The target is Transcription regulator TrmB N-terminal domain-containing protein, from Archaea, and the binder is a 76-residue minibinder.

Target sequence: MVSMEQVENDMARELMVSMDVIKVYMLLIRKGMLNAREIADELKIDISKVNDALSNLLRDGACIEINGRYEALNPRFAVTNMYRMLCLRMNREVKRNERIDGIASILEKVYDDARR

Starting binder sequence: MSLRERLLEAYREIGDEAEEELEEIVEEYSPEEVVDTLDDLLEEHGVKNGKLFAPYFADQGSSAGKKLLKEYEKRE

Predicted structure:
């Protein structure tokens, strides 16, 4: 059985993003819409690091901003977007990646459970 | 609901309903108008690359996704 910590580490590695990006995204899928100060308070990291992470998530189409709050997109879409953007930045062909698909599937369950 | 509102809802609520809604949208609006609206909408919400939406649905076999991809290709 794969721990959530392992999934987050795998996600950061596969998508070549900082753990701050992963932590912010994971918080948003569990908590819904939050502003940057709320995110910083919850994760106990500097707001400058939160803003950097949010900028990365927005760039990669993993979240959107609505009225000063940020909302995570469904992991099936969001993780696929992040992977596609990585491939484009690295000049790689965008192909099915079973590790990315597995991560997206696991996180979608977390996302769906939080919305129950 | 306006086209803008329908597209935002579809983007926020990815799933089978989003694909069906997108199919209805491309029946009612030209691909050019959909792409223009989507790009403006997503930029306002902090997303700088609206092209991600169309490829996602096209990869799932959506005819609407493929129509929107074709419109983006015409602009390149």
């Amino acid at each position: 059985m794969v721990s959530m910590e392992q999934v987050e580490n795998d996600m950061a590695r596969e998508l070549m993003v900082s753990m701050d990006v992963i932590k912010v995204y994971m918080l948003l899928i569990r908590k819904g819409m939050l502003n940057a100060r709320e995110i910083a308070d919850e994760l106990k990291i500097d707001i400058s690091k939160v803003n950097d992470a949010l900028s990365n998530l927005l760039r990669d189409g993993a979240c959107i901003e609505i009225n000063g709050r940020y909302e995570a997109l469904n992991p099936r879409f969001a993780v696929t977007n992040m992977y596609r953007m990585l491939c484009l930045r690295m000049n790689r062909e965008v192909k099915r990646n079973e590790r990315i698909d597995g991560i997206a599937s696991i996180l979608e369950k977390v996302y769906d459970d939080a919305r129950r | 609901m306006s086209l803008r509102e329908r597209l935002l809802e579809a983007y926020r609520e990815i799933g089978d309903e989003a694909e069906e809604e997108l199919e209805e949208i491309v029946e009612e609006y030209s691909p050019e108008e959909v792409v223009d609206t989507l790009d403006d909408l997503l930029e306002e919400h902090g997303v700088k690359n609206g092209k991600l939406f169309a490829p996602y649905f096209a990869d799932q076999g959506s005819s609407a996704g493929k129509k929107l991809l074709k419109e983006y290709e015409k602009r390149e």

Everything said here about structure and binding was computed, and none of it was measured in a lab.

The first mutant, R12Q/I14V/E44Q/Y56D, is predicted to be harmful by a wide margin, so the starting design stayed the running best. Binder R12, in helix 1, had packed on the target's I64 and I66 and formed a salt bridge with its E71. I14, in the loop after that helix, packed on F77, and Y56, in helix 4, lay against R76, F77 and T80. E44, in helix 3, only grazed E65. With all four changed, the model could not settle on a binding pose, so there are no new contacts to compare. Losing the charge at 12 and the aromatic ring at 56 may both have hurt, but the edits came together and can't be separated.

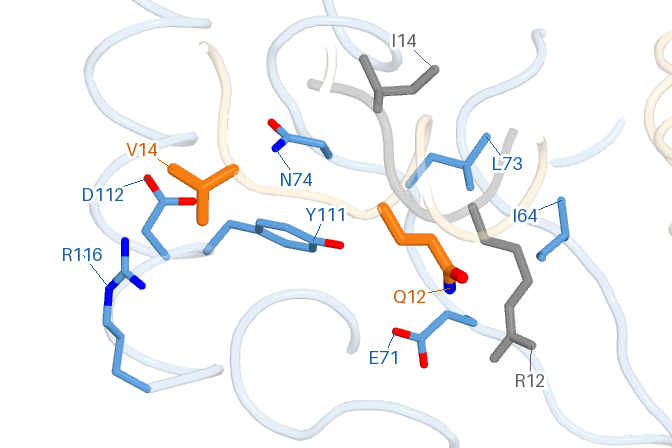
Close-up of R12Q and I14V, with the old side chains in gray, the new ones in orange and target residues including I64, E71, L73 and N74 in blue. These views use one predicted model apiece and draw its polar contacts as dashes; a bond that most other predictions lack is treated as absent in the text.

Next came L8F, in helix 1. Predicted binding is stronger, and this mutant became the running best. L8 had made only slight contact with the target's I64, while F8 packed on both I64 and I66. R12 gave up its packing on I66 but kept I64 and the salt bridge. The likely reason for the gain is that a larger, aromatic side chain covers more of this greasy patch.

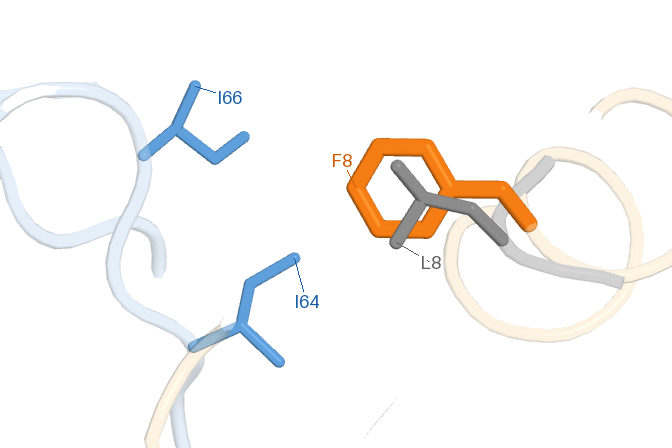
Close-up of L8F beside the target's I64 and I66.

L52I, in helix 4, went the other way: predicted affinity decreases sharply, and the edit was dropped. L52 had packed on the target's N81, R84 and M85. I52 kept M85, picked up G61 and lost the other two. I14 gained packing on N74 and H45 gained it on I64, while F8 lost I66. Leucine and isoleucine are equally greasy and the same size, so the shape of the side chain probably matters here.

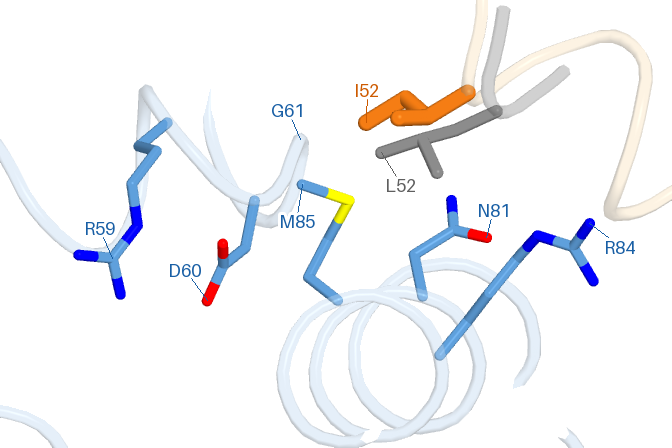
Close-up of L52I, with target residues including G61, N81, R84 and M85.

With F53Y, also in helix 4, predicted binding is weaker, though not drastically, and the running best was kept. Both F53 and Y53 packed on the target's F77, so the contact itself doesn't explain the drop. One possibility is that the added hydroxyl, a polar group, is unwelcome in a greasy spot.

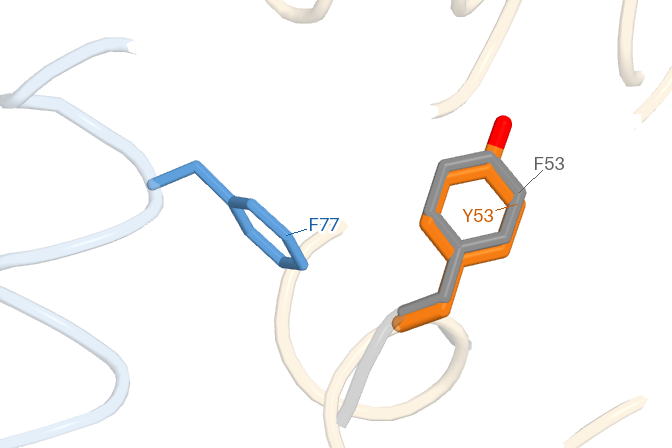
Close-up of F53Y beside the target's F77.

The mutant R12A/L52V/F53M/D59R is predicted to be harmful, again by a wide margin, and was not carried forward. Before the edits, R12 packed on the target's I64 and bridged to E71, L52 packed on N81, R84 and M85, F53 packed on F77, and D59, in helix 4, formed a salt bridge with R84. Afterwards no trustworthy pose was found. D59R puts a positive charge where a negative one had faced the target's arginine, which looks unfavorable, but four edits at once leave the blame shared.

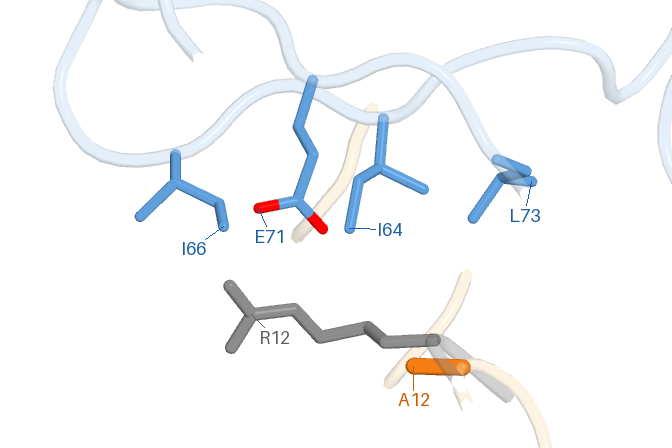
Close-up of R12A laid onto the earlier design's pose, with the target's I64, I66, E71 and L73.

P55A, in helix 4, is predicted to be very helpful and became the running best. The contacts don't show why: P55 packed on the target's R84, and so did A55. Proline generally fits less comfortably than alanine within a helix, so the gain may come from the binder's own fold rather than from the interface.

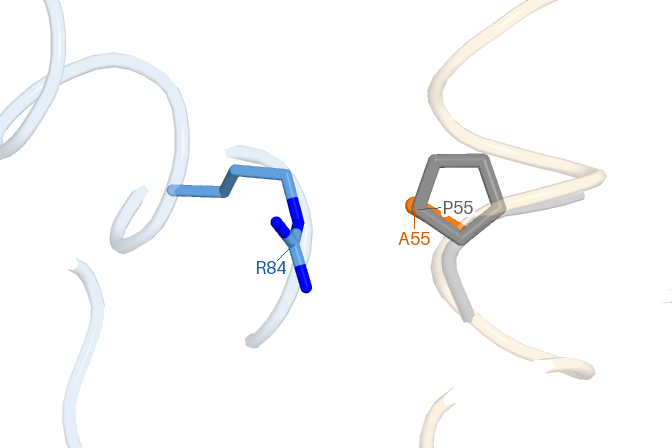
Close-up of P55A beside the target's R84.

E32S, in helix 3, is predicted to be harmless, with no real gain either, and the running best stayed put. Neither E32 nor S32 had a lasting contact with the target, so swapping a charged side chain for a small polar one probably had little to act on.

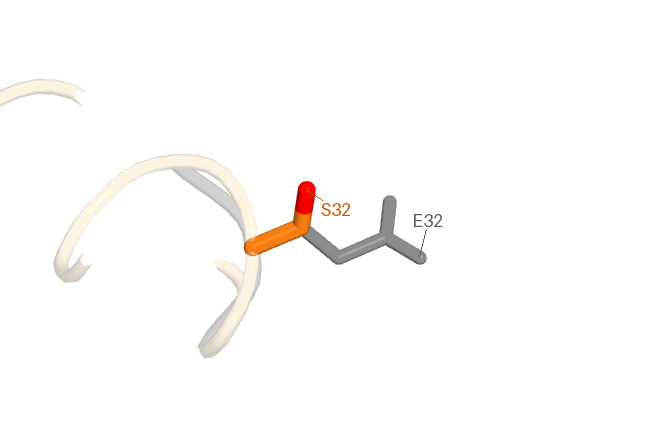
Close-up of E32S, with no target residue near enough to be drawn.

For E44Q, in helix 3, predicted affinity is essentially unchanged, and the edit was not kept. Both side chains only brushed the target's E65. Removing the negative charge made no visible difference, which suggests that this position is too peripheral to matter much. It also makes E44Q an unlikely culprit in the first mutant, though the background had changed by now.

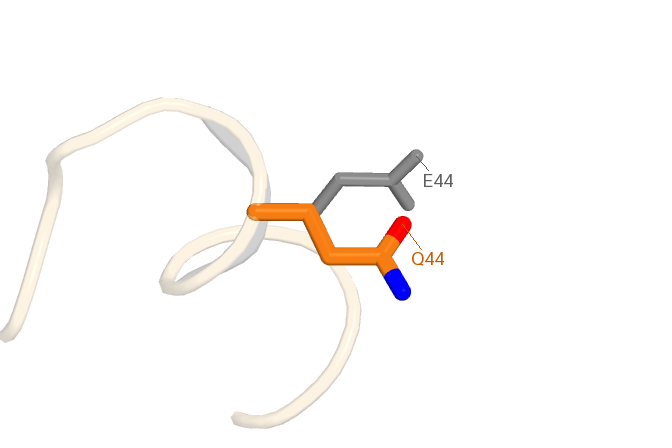
Close-up of E44Q, with no target residue near enough to be drawn.

R4E, near the start of helix 1, left predicted binding about where it was, so the running best carried on. Neither R4 nor E4 held a steady contact with the target. Even a full reversal of charge appears to be tolerated at this distance from the interface.

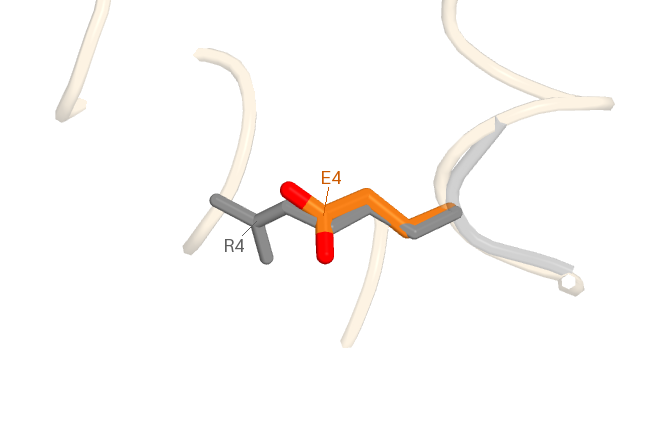
Close-up of R4E, with no target residue near enough to be drawn.

Y11L, in the middle of helix 1, is predicted to be strongly harmful and was rejected. Y11 had packed on the target's I64, L73 and F77. L11 held on to L73 and F77 but lost I64, and H45's new packing on I64 did not make up for it. Leucine is greasy but smaller and has no ring, so the likely loss is the broad aromatic surface.

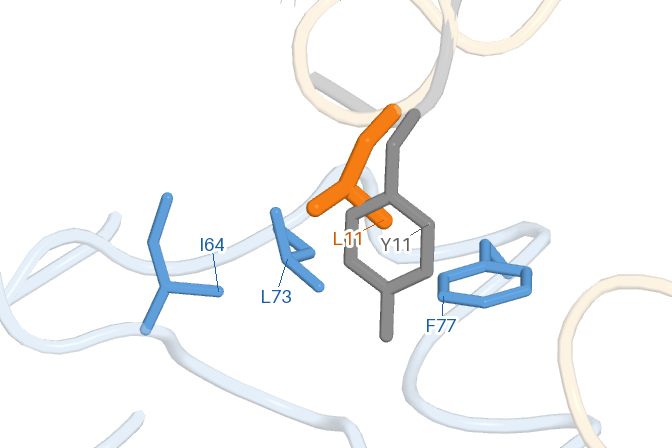
Close-up of Y11L, with the target's I64, L73 and F77.

The mutant A10L/E17G/A18S/E43R changed helix 1, the loop after it, helix 2 and helix 3. Predicted binding is stronger, and all four edits were carried forward in the new running best. None of the four positions touched the target steadily, before or after. The changes appeared in their neighbors: R12 regained packing on the target's I66, while I14 gained packing on R76 and a hydrogen bond from its backbone to N74. The benefit may therefore be indirect, through small shifts in the binder, but nothing here shows which edit was responsible.

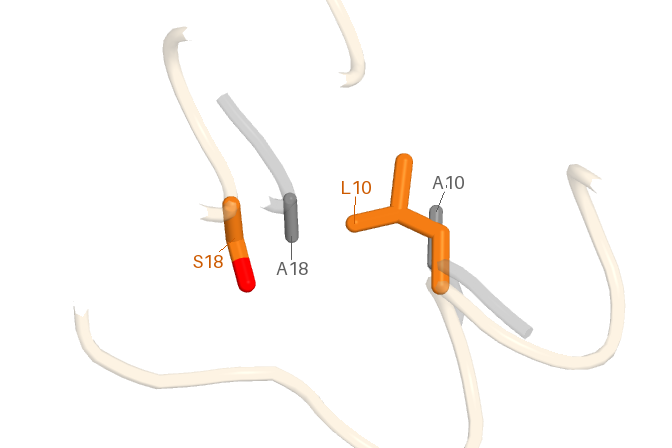
Close-up of A10L and A18S, with no target residue near enough to be drawn.

I14V/D16S/L52E/F53L is predicted to be harmful, and severely so, leaving the running best in place. V14 kept F77 but lost both R76 and the backbone hydrogen bond to N74. D16, in the same loop, had formed a salt bridge with the target's R76, and S16 had a hydrogen bond to N74 instead. E52 kept N81 and M85 but not R84, and L53 only grazed F77, where F53 had packed. Swapping greasy L52 for a charged side chain probably contributed, yet the four effects can't be divided.

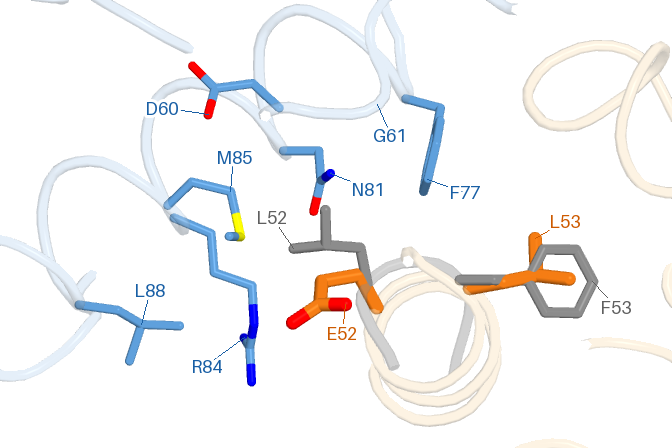
Close-up of L52E and F53L, with target residues including F77, N81, R84 and M85.

F8Y revisited the helix 1 position changed earlier. The edit is predicted to be harmless, roughly a tie, so F8 stayed. Y8 made only light contact with the target's I64 and I66, where F8 had packed on both. Since the ring is retained, it may be that an aromatic side chain is enough here, even with a hydroxyl added.

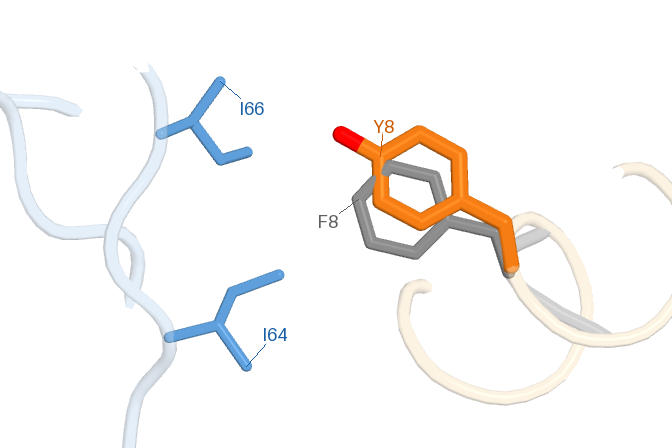
Close-up of F8Y beside the target's I64 and I66.

With Y11E, predicted affinity decreases greatly, and the running best was unchanged. E11 touched the target's I64 and L73 only lightly and lost F77 altogether. R12 also lost its packing on I66, and H45 lost its side-chain hydrogen bond to the backbone of E65. A negative charge is probably a poor match for a patch made of isoleucine, leucine and phenylalanine.

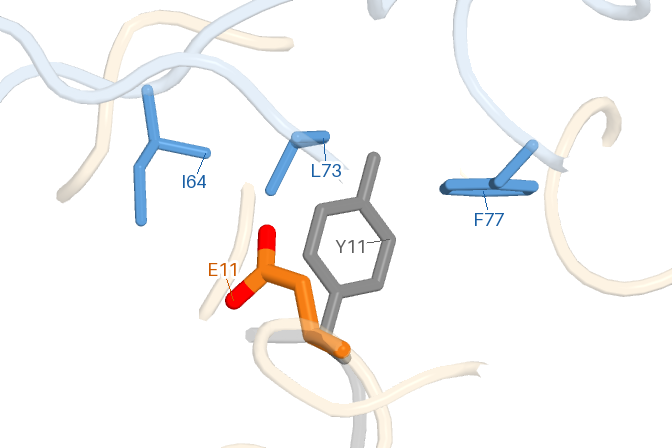
Close-up of Y11E, with the target's I64, L73 and F77.

H45Y, in helix 3, gave weaker predicted binding, a plain loss rather than a collapse, and was dropped. H45 had paired with the target's E65 twice, backbone to backbone and through its side chain to E65's backbone. Y45 kept only the first of these. It gained packing on I64 and I66, but F8 and R12 both lost theirs on I66. The larger ring may have crowded its neighbors while giving up a useful polar contact.

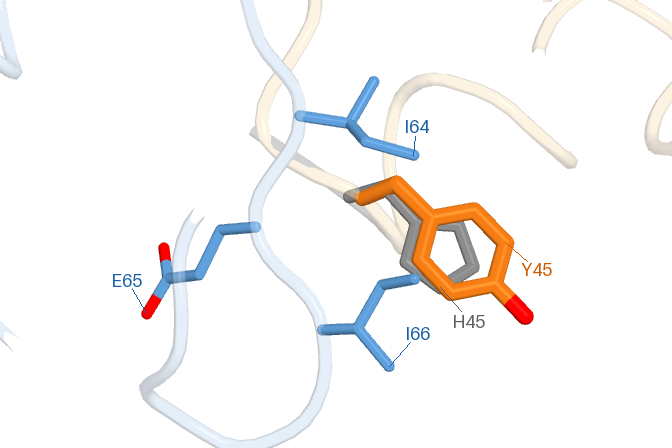
Close-up of H45Y, with the target's I64, E65 and I66.

E76Q, at the binder's last residue, is predicted to be harmless and brought no gain, so it was not adopted. Neither side chain had a steady contact with the target, which probably explains why the lost charge went unnoticed.

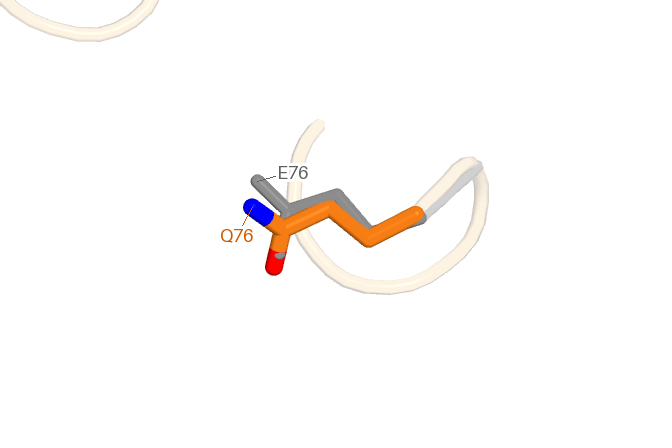
Close-up of E76Q, with no target residue near enough to be drawn.

G15Q, in the loop after helix 1, also left predicted affinity about the same, and G15 was retained. Both residues just brushed the target's R76. The longer polar side chain seems to be accommodated without adding anything useful.

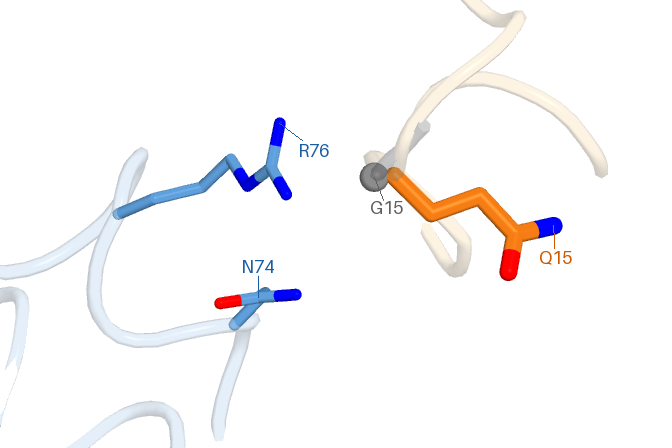
Close-up of G15Q, with the target's N74 and R76.

F53N is predicted to be highly harmful, and the running best kept its phenylalanine. N53 still packed on the target's F77, so the contact list alone doesn't account for the size of the loss. Asparagine is smaller and polar, probably a poor partner for an aromatic residue.

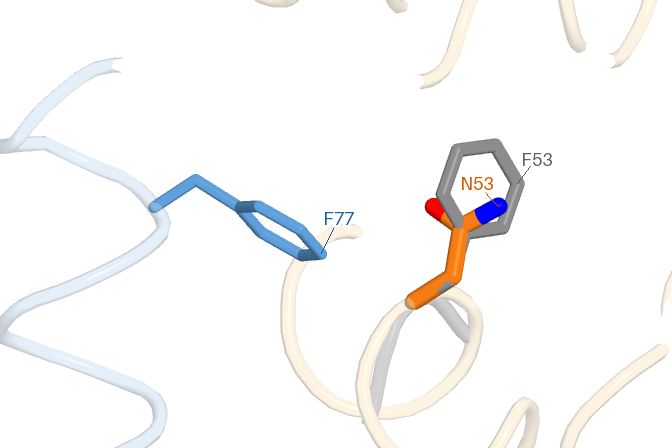
Close-up of F53N beside the target's F77.

Y11R is predicted to be harmful by a wide margin too, and was set aside. Y11's packing on the target's I64, L73 and F77 had no counterpart to compare, because the model found no reliable pose for the mutant. A positive charge probably suits this greasy patch no better than a negative one.

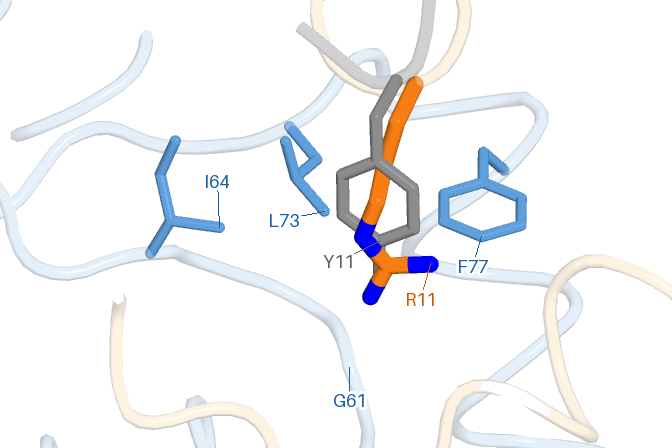
Close-up of Y11R, with the target's G61, I64, L73 and F77.

The overall best is therefore the running best that carries L8F, P55A and A10L/E17G/A18S/E43R. Its predicted binding is far stronger than the starting design's.

Final binder sequence: MSLRERLFELYREIGDGSEEELEEIVEEYSPEEVVDTLDDLLREHGVKNGKLFAAYFADQGSSAGKKLLKEYEKRE

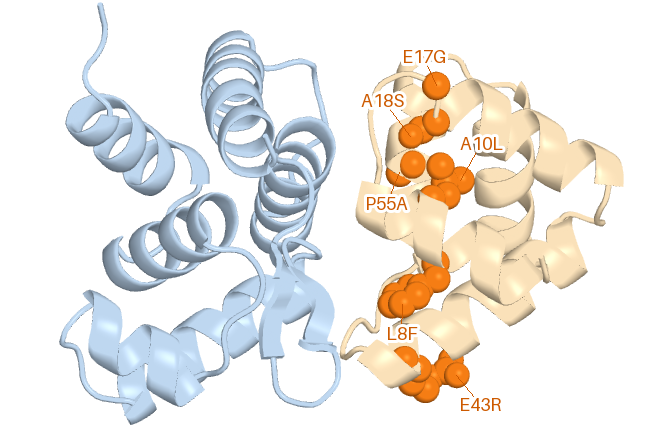
The whole final complex, with the target in pale blue, the binder in pale orange and the side chains that differ from the start as orange spheres.

Taken together, the predictions favor a binder that covers the target's greasy patch of I64, I66, L73 and F77 with aromatic side chains. Position 11 is the clearest case: tyrosine did far better than leucine, glutamate or arginine. Position 8 favors phenylalanine over leucine, with tyrosine about as good. Position 53 wants phenylalanine, since tyrosine cost something and asparagine much more. Position 52, facing N81, R84 and M85, favors leucine, and even isoleucine was a large loss. At 45, histidine beat tyrosine, and at 55, beside R84, alanine was much better than proline.

Charge pairing looks worth keeping as well: R12 with the target's E71, D16 with R76, and D59 with R84. That advice is more tentative, because those residues were only changed alongside others, as were I14 and Y56. What to avoid is clearer: charged side chains at 11, and small polar ones at 53. Positions 4, 15, 32, 44 and 76 tolerated their single edits, so the predictions give little reason to look for affinity there. The gain from the four edits at 10, 17, 18 and 43 is a reminder that residues away from the interface can still matter, even when the contacts don't say how.